# Side-chain substitutions in a minibinder modelled against GldC

The target was the gliding motility protein GldC from Bacteroidota, with the sequence: MKKNSKITIQVGLDEGNVPETITWQSDDSPNGDKPNEARGMLLSFFDGEALETLKIDLWTKEMKVEEMDRFMFQTLRALADTYYRATQNAQLATDMQRFVHYFGEQTEIIPKTQG

The starting binder, a 94-residue miniprotein, had the sequence: NNLTFTKAYTFRATDKDSEGGSVYADVFVNANYDSNGEYTHSIYIAYKGADGEEEDKLLTIDAPSDSEDELYAAVEEALEEMGLDPDDFEIELL

Backbone model:
């Protein structure tokens, strides 16, 4: 039986305190115990006593606008799914996915219908 | 509610007989891997039909993996859940 599951995140900063590297690993990751590299991360912590959310968000200086668009698109899709799984509110989760579909079209991640 | 790792995949399924790809579905597949080593795919499918009809749906499909074959199978199942025949569509990973 597992007792703990550890997730480790390390952020490398340059001389100006700008994120240069992000690595992470997890005891339970499908990639095993090797570190993974990332160009962006979005963490959210809900404080149940304060009813407040703390976010720790960063991306490395080599992150491109196109990559940020894709990162945000994929993150928004996952948030809508998490909300559905947690609440069973299908109507609101569908509304979230509809916005994400629009986001994907506006950022050209999803091709427009161009005959 | 357990520890979950998610990869997001986006597919376009285009009706083979439609003019200029005017009939299509966009299929968002989130492949959720949990700490028990099991995959569950959360799917959002948005369909645009020939008469300008629009229909969307949320689905959950259990899967053995997130291999390419399993992802395409999930897209086909989503099309079937919309009342569509997957054989009528060309499916593309975006």
């Amino acid at each position: 039986m597992k007792k703990n599951s550890k997730i480790t995140i390390q952020v490398g900063l340059d001389e100006g305190n700008v994120p240069e590297t992000i690595t992470w690993q997890s005891d339970d990751s499908p990639n095993g115990d090797k570190p993974n590299e990332a160009r962006g991360m979005l963490l959210s912590f809900f404080d149940g006593e304060a009813l407040e959310t703390l976010k720790i968000d960063l991306w490395t200086k080599e992150m491109k606008v196109e990559e940020m668009d894709r990162f945000m698109f994929q993150t928004l899709r996952a948030l809508a799914d998490t909300y559905y799984r947690a609440t069973q509110n299908a109507q609101l989760a569908t509304d979230m996915q509809r916005f994400v579909h629009y986001f994907g079209e506006q950022t050209e991640i999803i091709p427009k219908t161009q005959g | 509610n357990n520890l979950t790792f998610t990869k997001a995949y986006t597919f376009r399924a285009t009706d083979k007989d439609s003019e200029g790809g005017s009939v299509y579905a966009d299929v968002f597949v989130n492949a959720n891997y949990d700490s028990n080593g099991e995959y569950t795919h959360s799917i959002y499918i948005a369909y645009k039909g020939a008469d300008g009809e629009e229909e969307d749906k949320l689905l959950t499909i259990d899967a053995p993996s997130d291999s390419e074959d399993e992802l395409y199978a999930a897209v086909e199942e989503a099309l079937e859940e919309m009342g569509l025949d997957p054989d009528d569509f060309e499916i593309e990973l975006l």

The binder laid four strands against a largely helical surface of the target, running from Phe73 to Glu105 and including Arg77, Asp81, Gln97 and His101. On its flanks lay the target's Trp24 to Pro30 segment and its C-terminal loop. All structures and outcomes described here were computed, and none was checked by experiment. Each design made one substitution in the incumbent, the best binder up to that point, and was compared with it.

## Peripheral positions and the third strand

The first design changed tyrosine 33 to tryptophan, and all told the variant was predicted to bind about as well as the incumbent. Tyr33, on the binder's second strand, rested against the target's Pro30, as did the tryptophan. Proline stacks readily on aromatic rings, and the larger ring seemed to add nothing. The starting sequence remained the incumbent.

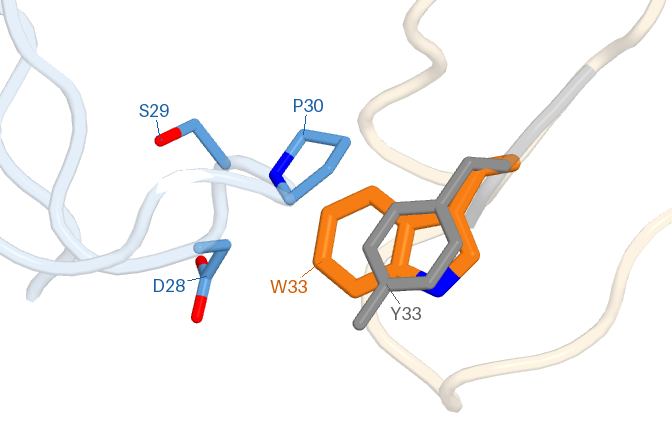
Tyrosine 33 to tryptophan beside the target's Asp28, Ser29 and Pro30, with the old side chain gray, the new one orange and target residues blue. Only one of the repeated predictions is pictured each time, with dashes for its possible hydrogen bonds; a bond that most other predictions lack is treated as absent in the text.

With glutamate 70 changed to alanine, the modelled association was about as strong as in the incumbent. This position lay in the binder's first helix, where neither side chain made lasting contact with the target. The substitution was not kept.

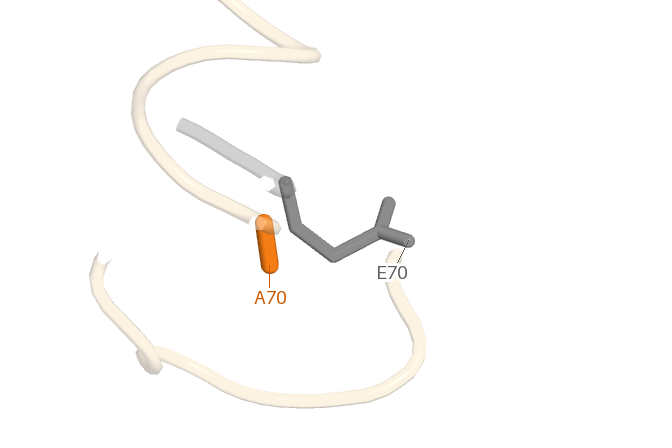
Glutamate 70 to alanine, with no target residue near enough to be drawn.

For tyrosine 44 to threonine, the model expected binding to fall. Tyr44, on the binder's third strand, had lain against the target's Gln97, whereas the variant could not be placed reliably on the target. A short, branched side chain probably could not cover the surface that the ring had reached, and tyrosine was retained.

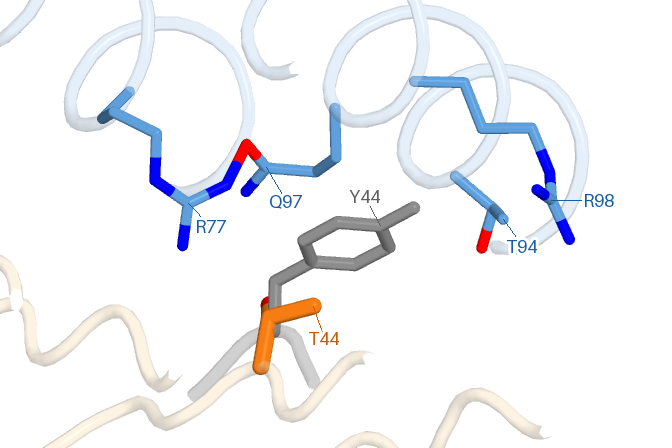
Tyrosine 44 to threonine near the target's Arg77, Thr94, Gln97 and Arg98.

When leucine 3 was changed to alanine, the predicted interaction was preserved. The binder's N-terminal loop lost its contact with the target's Asp28, while its Phe28 gained one with the target's Val100, and its Asn30 one with Asp81. A leucine against a charged loop residue may have contributed little to begin with. The incumbent stood.

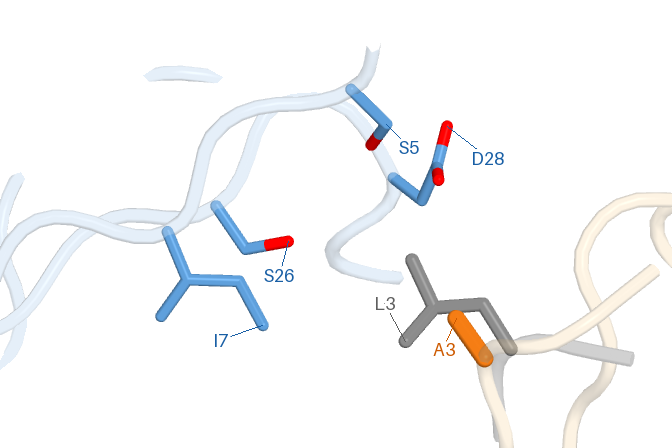
Leucine 3 to alanine near the target's Ser5, Ile7, Ser26 and Asp28.

Changing tyrosine 44 to histidine appeared to impair predicted binding. As with threonine, the contact with the target's Gln97 gave way to an uncertain binding arrangement. Histidine is aromatic but smaller and more polar than tyrosine, so the two results together suggested a need for a large ring. Tyr44 again stayed.

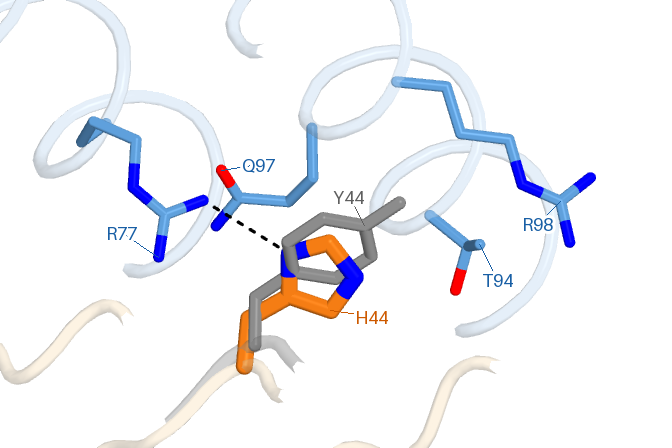
Tyrosine 44 to histidine near the target's Arg77, Thr94, Gln97 and Arg98.

## The first two strands and neighbouring loops

The next design changed phenylalanine 28 to arginine, and overall it was computed to bind far more weakly. From the binder's second strand, Phe28 had nestled among the target's Phe73, Arg77, His101 and Ile110. The arginine variant had no dependable placement, plausibly because it brought a positive charge into a partly nonpolar hollow beside Arg77. It was set aside.

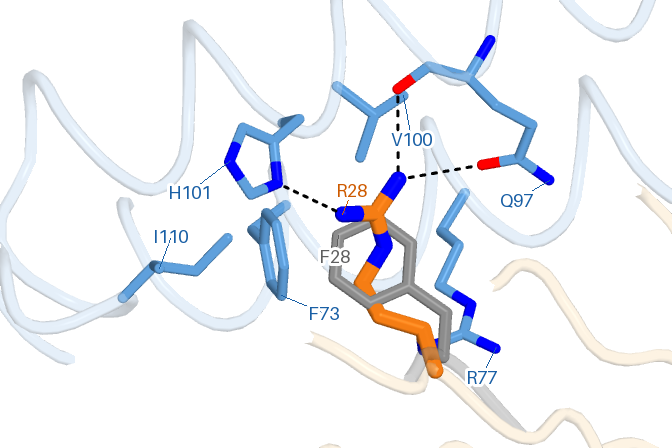
Phenylalanine 28 to arginine among the target's Phe73, Arg77, Val100, His101 and Ile110.

In the tyrosine 9 to phenylalanine variant, the predicted association matched that of the incumbent. Both residues, on the binder's first strand, formed a hydrogen bond to the target's Arg77 through their backbone, which would explain why the hydroxyl was dispensable. The incumbent was unchanged.

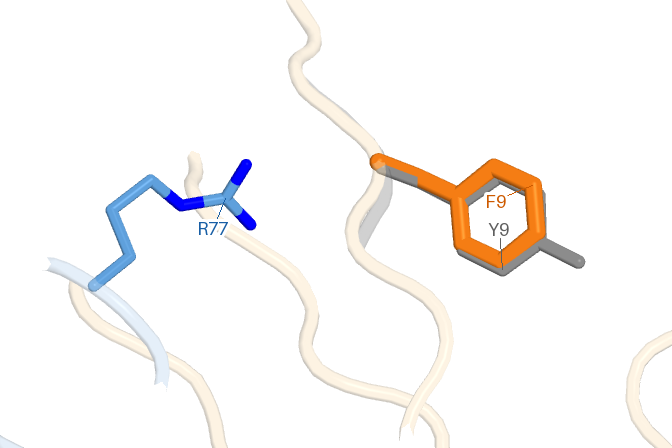
Tyrosine 9 to phenylalanine beside the target's Arg77.

For leucine 94 to methionine, binding was expected to hold. The leucine at the binder's C-terminus leaned on the target's Pro111, which the more flexible methionine only grazed. This terminal contact seemed to tolerate loosening, and the substitution was not adopted.

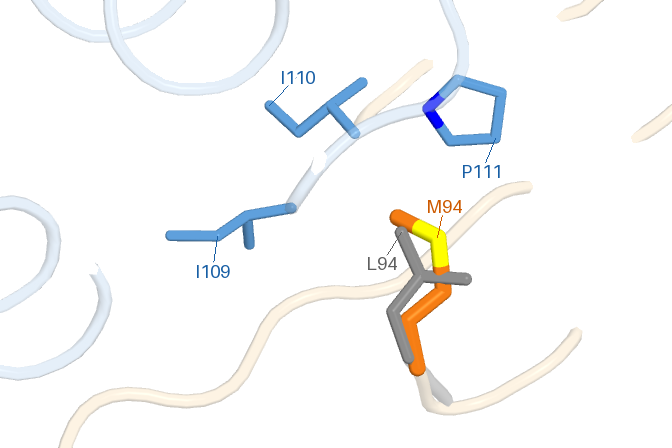
Leucine 94 to methionine near the target's Ile109, Ile110 and Pro111.

With asparagine 32 changed to histidine, the modelled interaction stayed much the same. Asn32, on the binder's second strand, only brushed the target's Asp81 and Arg85, while histidine formed a hydrogen bond to the former and lay against the latter. The added contacts brought no evident benefit, perhaps because such polar groups are served equally well by water. Asparagine was kept.

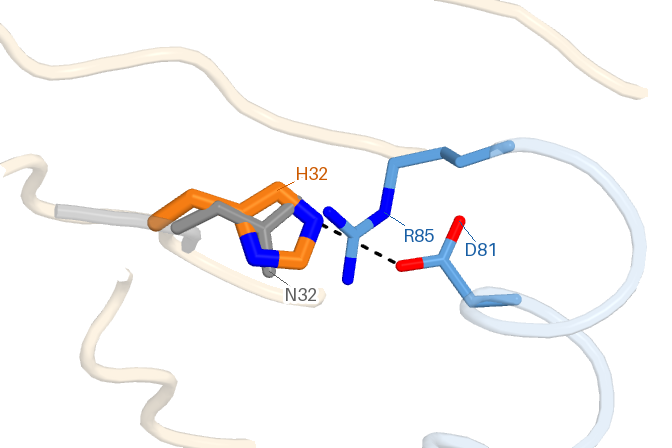
Asparagine 32 to histidine beside the target's Asp81 and Arg85.

Changing phenylalanine 28 to aspartate appeared to have little effect on predicted binding. The aspartate gave up the ring's contacts with the target's Phe73, His101 and Ile110, but stayed against Arg77 and formed a salt bridge with it. The binder's Tyr9, Thr10 and Val29 lost their hydrogen bonds to Arg77, and its Leu94 backbone gained one to the target's Arg70.

The new pairings may have offset these losses. Since the position accepted an acid but not arginine, charge seemed to matter more than the presence of a ring. Phe28 remained in the incumbent.

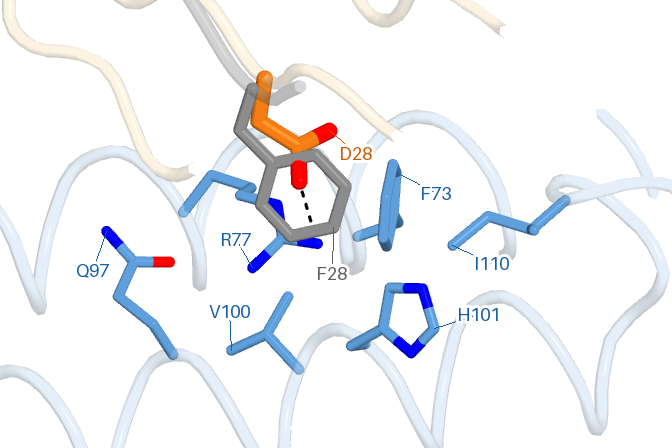
Phenylalanine 28 to aspartate among the target's Phe73, Arg77, Val100, His101 and Ile110.

The threonine 4 to glycine variant was, on balance, predicted to bind no differently. Thr4, on the binder's first strand, had only a glancing contact with the target's Arg85, and glycine had no persistent one. Little was there to lose, and the incumbent stood.

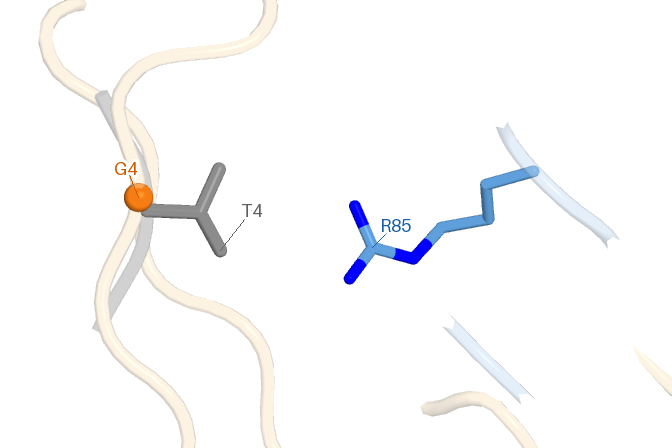
Threonine 4 to glycine near the target's Arg85.

In the aspartate 26 to tyrosine variant, the computed association was weaker than in the incumbent. Asp26, on the binder's second strand, had sat against the target's His101 and formed a hydrogen bond with it. With tyrosine, the model settled on no trustworthy complex. Loss of the carboxylate, crowding by the ring or both could have been responsible, and the aspartate was retained.

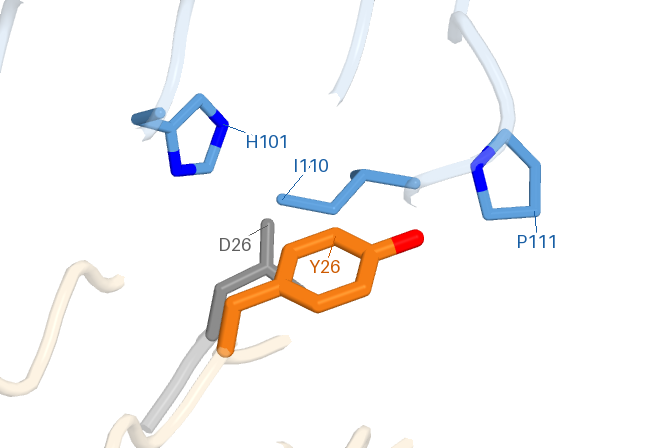
Aspartate 26 to tyrosine near the target's His101, Ile110 and Pro111.

For glycine 20 to histidine, the model expected binding to stay level. This binder loop position skimmed the very end of the target, at Gly115 before the substitution and Gln114 after it. A chain end probably offered little firm surface to grip, and the histidine was not carried forward.

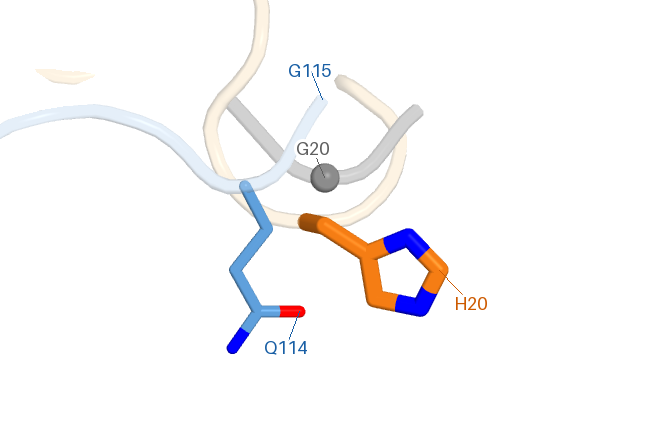
Glycine 20 to histidine near the target's Gln114 and Gly115.

When tyrosine 9 was changed to asparagine, the predicted interaction was maintained. The backbone hydrogen bond to the target's Arg77 persisted, and the binder's Phe28 picked up a contact with the target's Val100. Together with the phenylalanine variant, this implied that position 9 acted through its main chain. The starting sequence was still the incumbent.

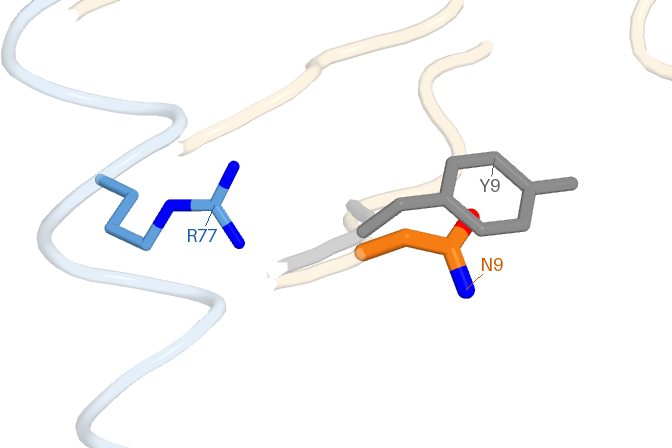
Tyrosine 9 to asparagine beside the target's Arg77.

## The target helix from Gln74 to Asp81

Changing alanine 8 to phenylalanine appeared to improve predicted binding greatly. Ala8, on the binder's first strand, reached only the target's Gln74, whereas the ring extended across Gln74, Arg77 and Ala78. Elsewhere, the binder's Phe28, Ala46 and Leu58 gained contacts with the target's Val100, His101 and Gln97, respectively.

The ring probably filled unused space over the nonpolar parts of these helix side chains, and may have seated the whole sheet more closely. This design became the incumbent.

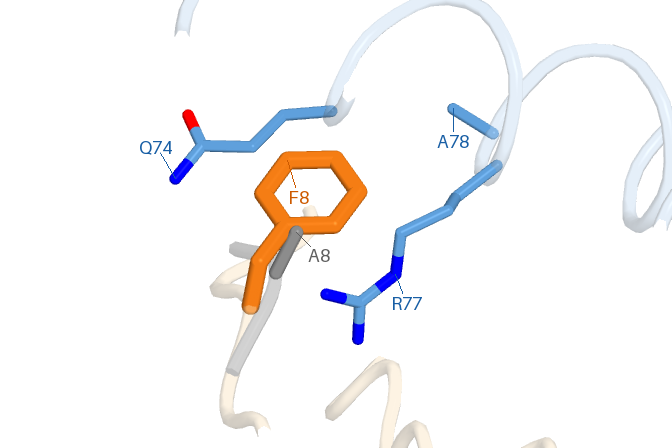
Alanine 8 to phenylalanine against the target's Gln74, Arg77 and Ala78.

The following design changed phenylalanine 8 to glutamine and was, all told, predicted to bind more weakly than the new incumbent. Glutamine still lay against the target's Gln74 and Arg77 and added a hydrogen bond to the Gln74 backbone. It did not reach Ala78, however, and the binder's Leu58 lost touch with the target's Gln97. Broad nonpolar coverage seemed to be worth more here than a hydrogen bond, and Phe8 was kept.

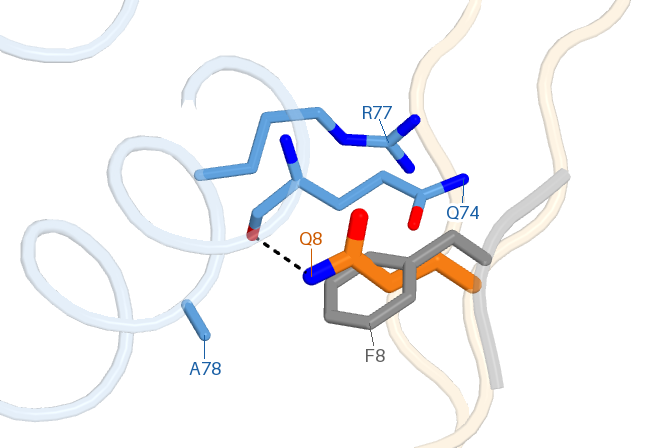
Phenylalanine 8 to glutamine against the target's Gln74, Arg77 and Ala78.

With asparagine 30 changed to aspartate, the modelled association was stronger than in the incumbent. Asn30, on the binder's second strand, had formed hydrogen bonds to the target's Arg77, including its backbone. The aspartate instead made a salt bridge with Arg77 and lay against the target's Asp81, close to its like charge.

The binder's Val29 lost its backbone hydrogen bond to Arg77, and its Asn32 and Ser42 lost hydrogen bonds to Asp81. The salt bridge presumably outweighed both these losses and the repulsion. The substitution was carried forward alongside Phe8.

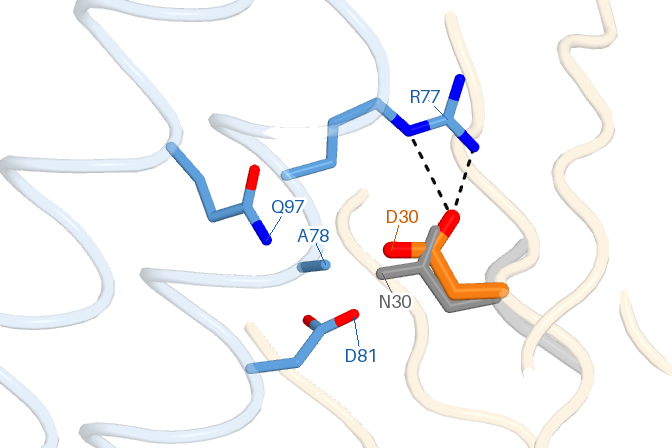
Asparagine 30 to aspartate near the target's Arg77, Ala78, Asp81 and Gln97.

## The interface as a whole

The best design combined alanine 8 to phenylalanine with asparagine 30 to aspartate. Its interface was modelled with confidence, and it was predicted to bind far better than the starting design. Its sequence was: NNLTFTKFYTFRATDKDSEGGSVYADVFVDANYDSNGEYTHSIYIAYKGADGEEEDKLLTIDAPSDSEDELYAAVEEALEEMGLDPDDFEIELL

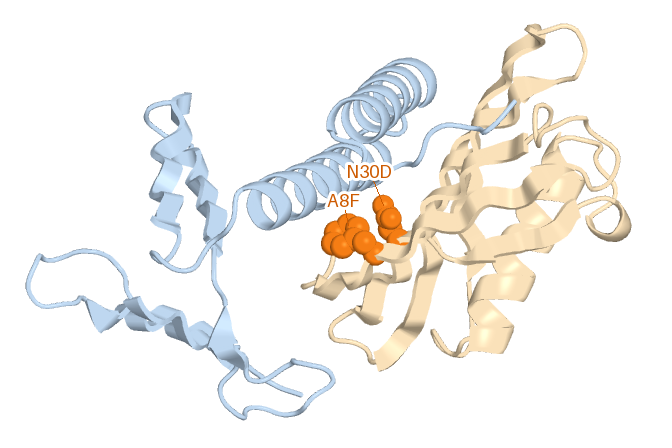
The final complex, with the target pale blue, the binder pale orange and the side chains that differ from the start shown as orange spheres.

The predictions favored a binder organized around the target's Arg77, with a large nonpolar ring at binder position 8 covering Gln74 to Ala78 and an aspartate at position 30 pairing with the arginine. They also favored keeping tyrosine at position 44 against the target's Gln97, and aspartate at position 26 against His101. Position 28 accepted either phenylalanine in the hollow by the target's Phe73 or aspartate paired with Arg77, although the latter was tried only without Asp30. The binder's Phe5 against the target's Trp24 to Pro30 segment, and its Asp56 paired with Arg98, were present at both start and finish but were never varied.

The predictions disfavored arginine at binder position 28, tyrosine at 26, smaller polar residues at 44, and alanine or glutamine in place of the ring at 8. Positions 3, 4, 9, 20, 32, 33, 70 and 94 were indifferent to the substitutions tried. Predicted binding responded chiefly to shape and charge against the target's helices, where nonpolar coverage and a carboxylate beside Arg77 were favored over additional neutral hydrogen bonds.